User: The target is deoxyuridine 5'-triphosphate nucleotidohydrolase from Helicobacter pylori, and the binder is a 63-residue minibinder.

Target: MKIKIQKIHPNALIPKYQTDGSSGFDLHAVEEVMIKPHSVGLVKIGICLSLEVGYELQVRTRSGLALNHQVMVLNSPGTVDNDYRGEIKVILANLSDKDFKVQVGDRIAQGVVQKTYKAEFIECEQLDETSRGSGGFGSTGVSKA

Starting design: GRIPEEIEEFMSPRVKRANERGRRLFEAGRLRELAEVARRVLRESGFEPTEKVVRTAMRILAQ

Predicted complex (target, then binder):
Amino acid sequence: MKIKIQKIHPNALIPKYQTDGSSGFDLHAVEEVMIKPHSVGLVKIGICLSLEVGYELQVRTRSGLALNHQVMVLNSPGTVDNDYRGEIKVILANLSDKDFKVQVGDRIAQGVVQKTYKAEFIECEQLDETSRGSGGFGSTGVSKA
Amino acid sequence: GRIPEEIEEFMSPRVKRANERGRRLFEAGRLRELAEVARRVLRESGFEPTEKVVRTAMRILAQ
């Protein structure tokens, strides 16, 4: 799928998938941030996305940050709705006893584009008691889903 | 301290509710319940809720 992307910072980088088989793409910091132990920091990514209806961006912790630095994305799994046009920003929580320094260009989170589904609820007075007996072809009448 | 307002503005509704609940539980001295909230947030984020990490998450949630 194609996603329109706007850079709003001179240090912004267009995300790329690390491999052809990767489900997510890296989000890169545009400014230095020092996150003290047991604290949170806000990291700007310098990009805005235009997602189509029926899709969302999930912002997830990179496993390397978790394993090597005990740093997590506080909003993980974070949701960026399809109608959000603002700058993507990431809240990092430093769960370690050491300062964590974010440098310009550091890959500090992973973005994953996910399809979303909205249910349409159809109220009925009574559900079918047997799926096959009352739910032949053209009917899914199911007493047990 | 408290989470800076500029960061709080970008917190998801789920994280805002966890932080609000964390502050209330901390102020009430209900630390076992605060630890349970912290464990849930950590597990939802894919972190193993070891005792050290749970205590750190409790500190963040109580800010």

How does the binder sit?

Advisor: Every structure and binding effect here is computed, not measured. Binder I7 and F10 lie against target L42 and neighbouring strand residues, while binder S12, R14 and S45 hydrogen-bond to the target's N75–S76 loop. Binder F47 rests among target A66, Q70, M72 and L95. The binder's fourth helix runs past target H38, its K52 forming a salt bridge with target D97.

User: How would F10E/S12H change the interaction with the target?

Advisor: It likely wouldn't change predicted binding, so the starting design stays. Binder F10 touches target L42 and K89, and both original residues hydrogen-bond through their backbones to target N75. The variant cannot be placed reliably, leaving its contacts unknown.

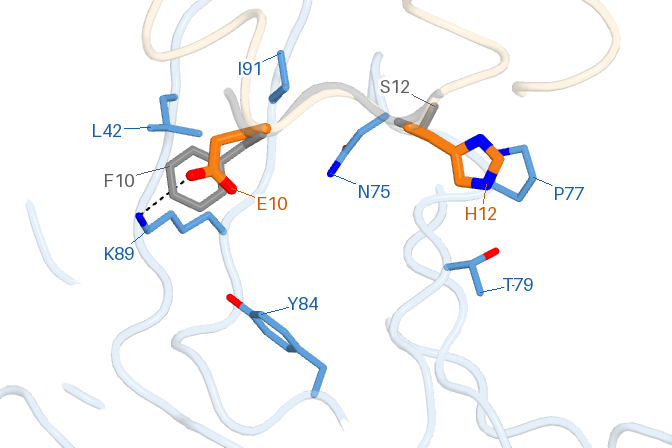
F10E/S12H near target L42, N75 and K89, with old side chains gray, new ones orange and target residues blue. Each close-up shows one of several predicted models, with close polar atoms joined by dashes; the text follows the consensus of the predictions, so the two can differ.

User: Does S45N/I60S weaken or strengthen the association?

Advisor: It weakens it in the prediction and is dropped. Binder S45 meets target M72 and the S76 backbone, and binder I60 leans on target H38. The new pose is uncertain; asparagine may crowd its site, or serine may give up useful nonpolar contact.

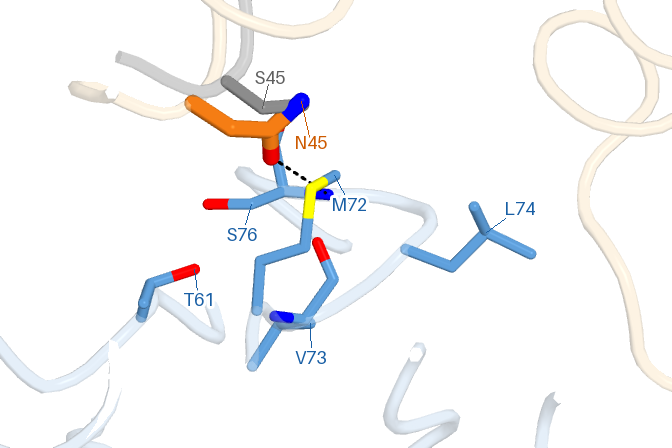
S45N beside target M72 and S76.

User: Characterise the effect of A57M on binding.

Advisor: Very favourable: predicted binding improves greatly, making this the best design so far. In helix 4, A57 has no lasting target contact, whereas methionine reaches target M72. Its long, flexible side chain probably fills a nonpolar gap.

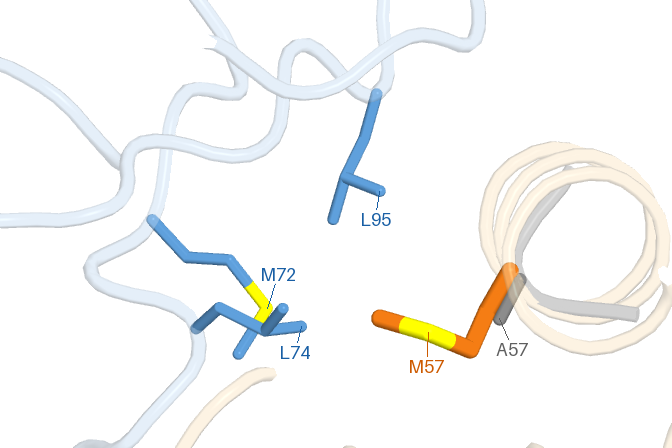
A57M with target M72, L74 and L95.

User: Following F10N/F47M, how does the binder compare with the best design so far?

Advisor: It is predicted to bind slightly better, and both mutations carry forward. Binder N10 keeps target L42, I91 and the backbone bond to N75, but loses K89. Binder M47 keeps target A66 and M72 while leaving Q70 and L95, and binder M11 gains target L74. These contacts don't clearly explain the gain.

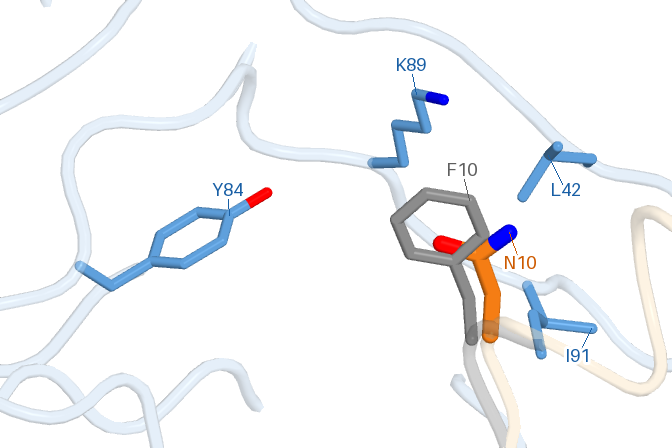
F10N near target L42, K89 and I91.

User: How does binding shift, if at all, with V15Y/V53F?

Advisor: Predicted binding shifts sharply downward, so neither is kept. Binder Y15 adds target N75 to valine's L74 contact, and binder F53 presses on target Q70 and L95, where valine only grazed L95. Binder N10 loses its bond to target N75, suggesting that the added bulk displaces neighbours.

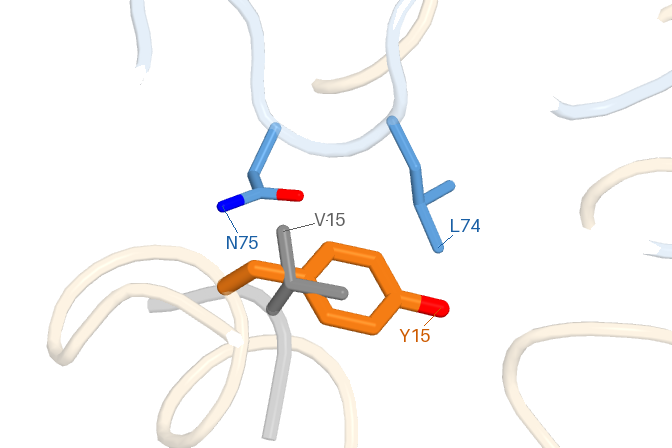
V15Y beside target L74 and N75.

User: What is the expected affinity change for N10E/R43M?

Advisor: None to speak of is predicted, and the pair is left out. Binder E10 retains asparagine's contacts and adds a salt bridge to target K89, while position 43 stays off the interface. The cost of pulling charges from water may offset the bridge.

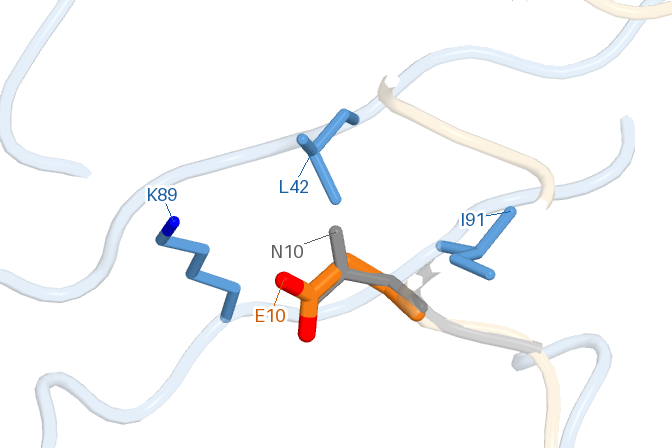
N10E with target L42, K89 and I91.

User: How would S45A change the interaction?

Advisor: Hardly at all in the prediction, so S45 stays. Alanine lacks the hydroxyl but still touches target M72, and its backbone bonds to target T61 and S76. Small size may matter more here than the hydroxyl.

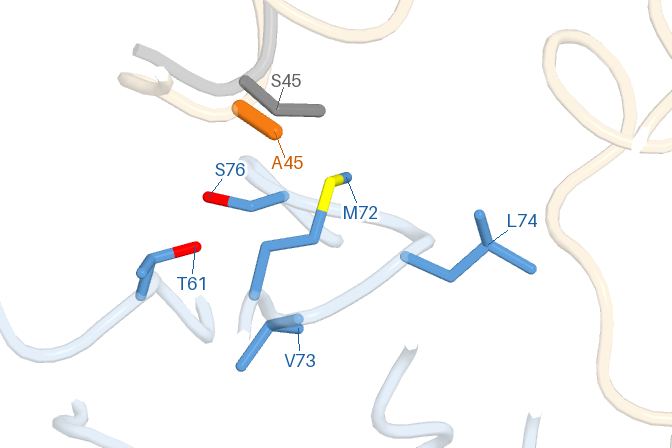
S45A near target T61, M72 and S76.

User: Does I7W/K52N weaken or strengthen the association?

Advisor: It greatly weakens the modelled association and is discarded. Binder I7 nestles among target V40, G41, L42 and I91, where tryptophan may not fit, and K52N removes the charge that pairs with target D97. Without a dependable new pose, both explanations are tentative.

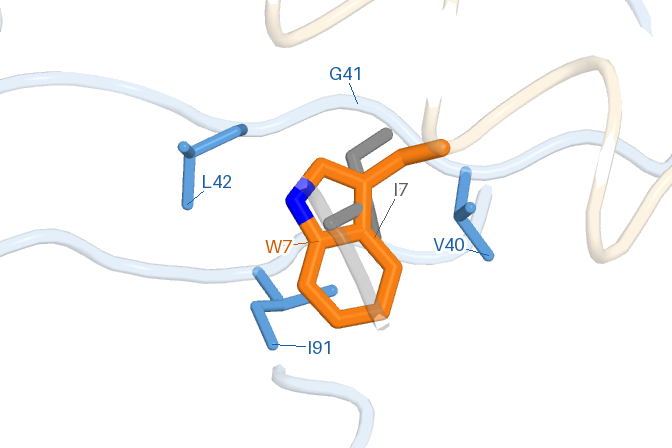
I7W with target V40, G41, L42 and I91.

User: Characterise the effect of M11L/S45T.

Advisor: Very unfavourable: predicted binding suffers badly, and neither carries forward. Binder position 11 trades target L74 for I91. Binder T45 keeps target M72 but loses serine's contact and hydrogen bond with S76, perhaps because its branched side chain crowds the site.

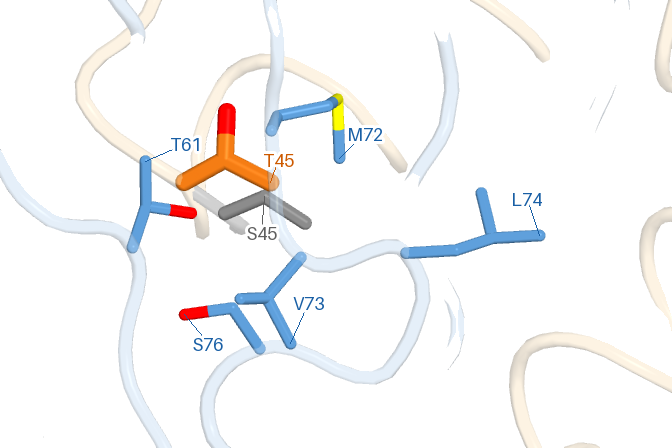
S45T beside target M72 and S76.

User: Following R14W/T56F, how does the binder compare?

Advisor: It is predicted to bind worse than the best design so far, which stands. Binder R14's hydrogen bonds to the target N75 and S76 backbone give way to a glancing contact with L74. Binder F56 keeps target H38 and L95 and adds S96 and D97, so wider contact alone seems insufficient.

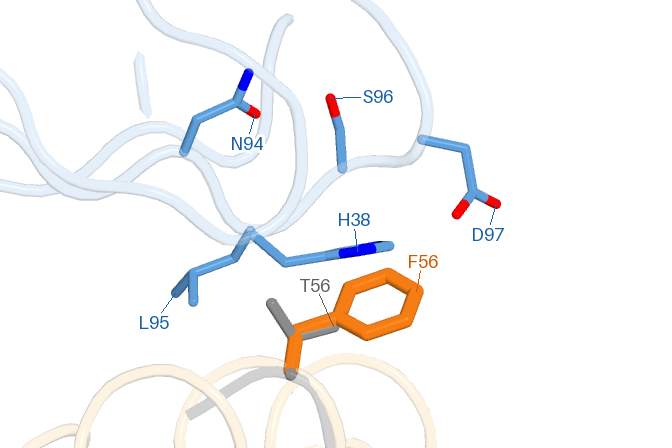
T56F near target H38, L95, S96 and D97.

User: How does binding shift with L42V/S45T in the binder?

Advisor: Steeply downward in the prediction, so the pair is dropped. Binder L42 only brushes target M72 and L95, while binder S45 bonds to target S76. The variant's placement is unclear. Threonine at 45 has now accompanied two large losses, which casts suspicion on it without isolating it.

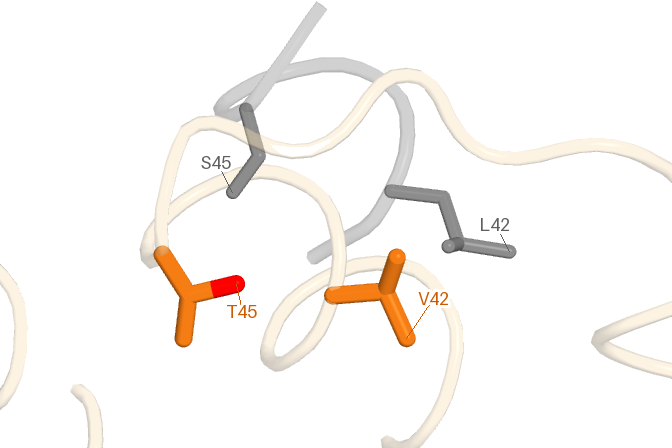
L42V/S45T, with the old binder laid onto the new pose.

User: What is the expected affinity change for I7E/S45E?

Advisor: A large predicted decrease, and neither is kept. No trustworthy pose emerges, but charge probably suits neither binder I7's nonpolar site around target V40 and I91 nor binder S45's site by target M72 and S76.

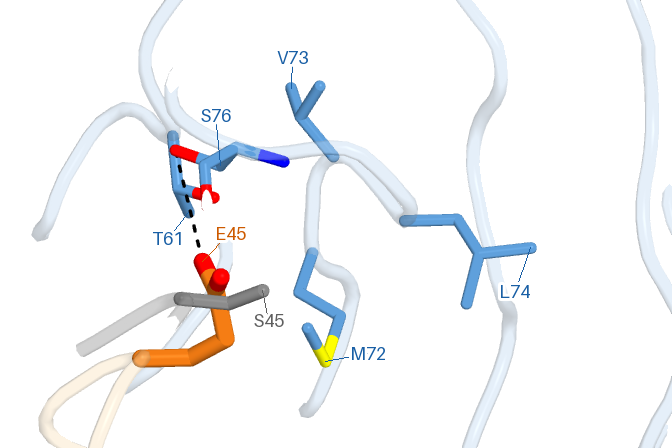
S45E with target T61, M72 and S76.

User: How would V53N/T56S change the interaction?

Advisor: It is predicted to strengthen it, giving a new best design so far. Binder N53 sits against target L95 more fully than valine. Binder S56 keeps threonine's contacts with target H38 and L95 and hydrogen-bonds to H38 and the L95 backbone. Those bonds may help, though this step cannot separate the two mutations.

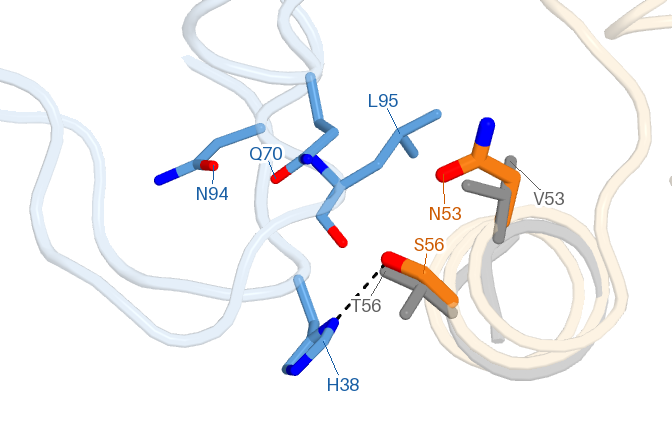
V53N/T56S near target H38, Q70 and L95.

User: Does M11L/V41L weaken or strengthen the association?

Advisor: It weakens the computed association and is set aside. Binder L11 keeps target L74 and adds I91, and binder L41 just reaches target M72, which valine did not. Binder S45 loses contact with target S76, possibly reflecting a less comfortable fit.

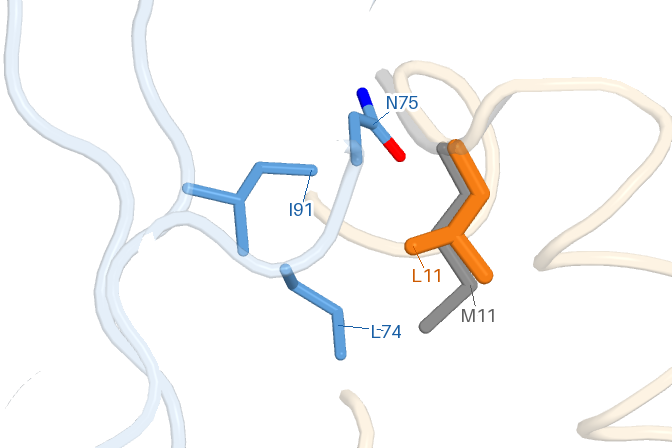
M11L beside target L74, N75 and I91.

User: Characterise the effect of E5A.

Advisor: Neutral: predicted binding is essentially unaltered, and E5 stays. Neither side chain at this helix 1 position engages the target consistently, which probably explains why.

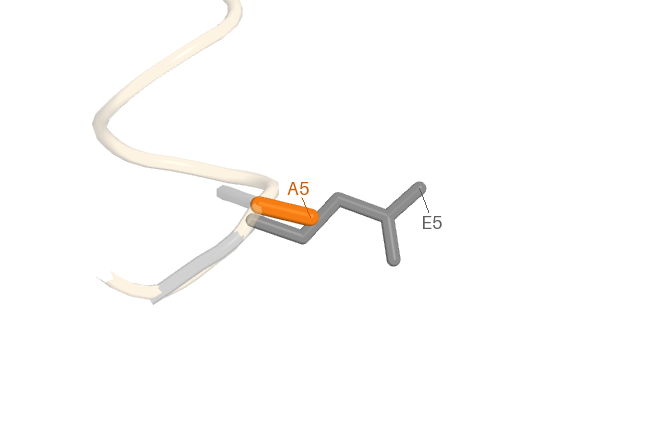
E5A on the binder.

User: Following N53F/M57Y, how does the binder compare?

Advisor: It is predicted to bind far worse, so the best design so far stands. Binder F53 touches target Q70 as well as L95, and binder Y57 keeps methionine's partners, target M72 and L74. However, binder N10 and S12 lose their backbone bonds to target N75. The rigid rings may push the binder out of position.

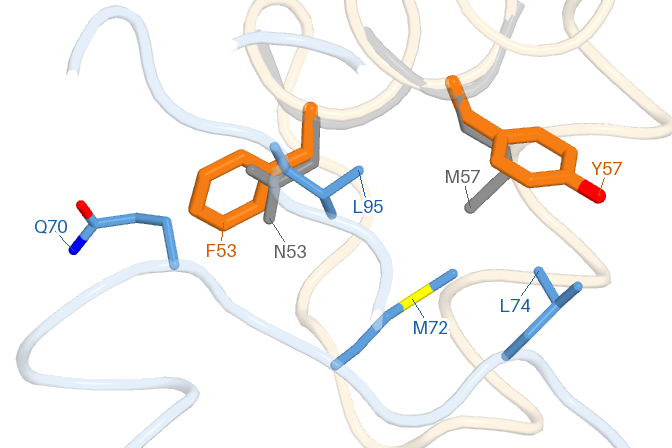
N53F/M57Y with target Q70, M72, L74 and L95.

User: Does binding shift with R14Q?

Advisor: Predicted binding doesn't shift appreciably, and R14 stays. Glutamine gives up arginine's bonds to the target N75 and S76 backbone, and binder N10 and S12 also lose theirs to N75. New contacts, including a bond from binder S45 to target V73, may compensate.

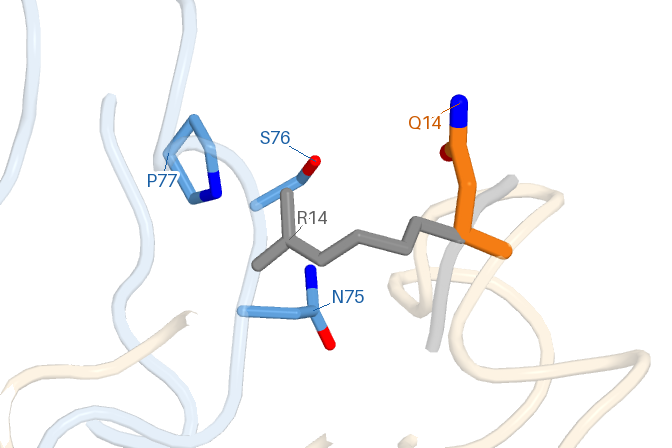
R14Q near target N75, S76 and P77.

User: What is the expected affinity change for E8Y/E27R?

Advisor: Practically none is predicted, so neither is adopted. Both binder positions lack stable target contact before and after, although binder M11 gains target I91.

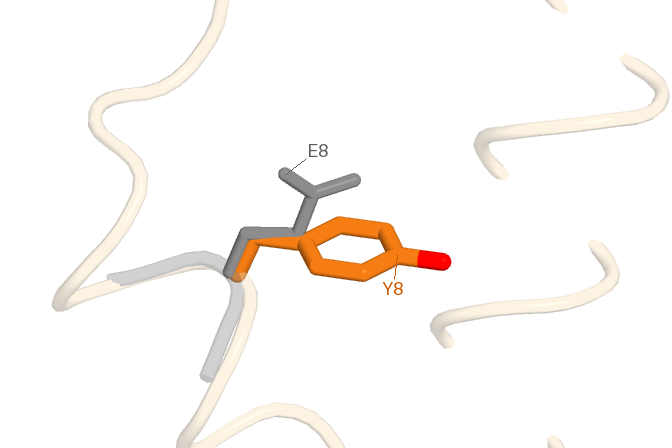
E8Y on the binder.

User: Which design comes out best overall?

Advisor: The one carrying F10N/F47M/V53N/T56S/A57M. It is predicted to bind far better than the start, with a confidently modelled interface.

Final design: GRIPEEIEENMSPRVKRANERGRRLFEAGRLRELAEVARRVLRESGMEPTEKNVRSMMRILAQ

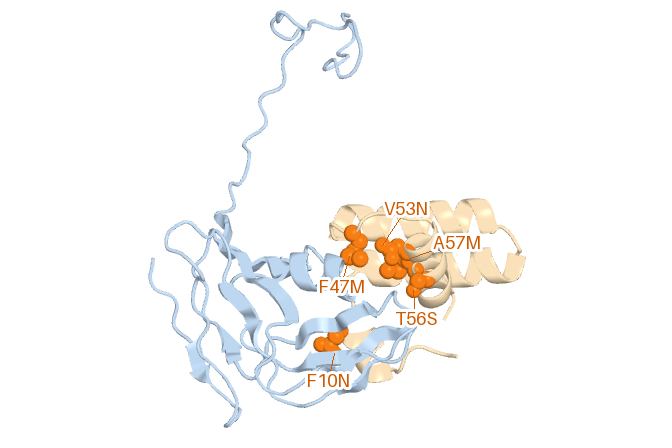
The final complex, with the target pale blue, the binder pale orange and side chains that differ from the start as orange spheres.

User: What does this target want from a binder?

Advisor: The predictions favor flexible nonpolar contact with target M72 and L74, above all from methionine at binder position 57, the only mutation to give a large gain alone. Binder M11, V15 and M47 share that surface, while binder I7 covers the patch around target V40 and I91.

They also favor compact polar residues at binder 53 and 56, by target L95 and H38, and serine or alanine at binder 45, by target S76. Binder K52 pairs with target D97 and binder I60 rests on target H38, though neither is changed alone. Binder position 10 tolerates several side chains, and 14 accepts glutamine.

The predictions argue against anything larger than serine at binder 45, tryptophan or glutamate at 7, leucine at 11, and aromatic rings at 14, 15, 53, 56 or 57, with the caution that all these come from paired mutations. Changes away from the interface, at binder 5, 8 and 27, bring no predicted benefit.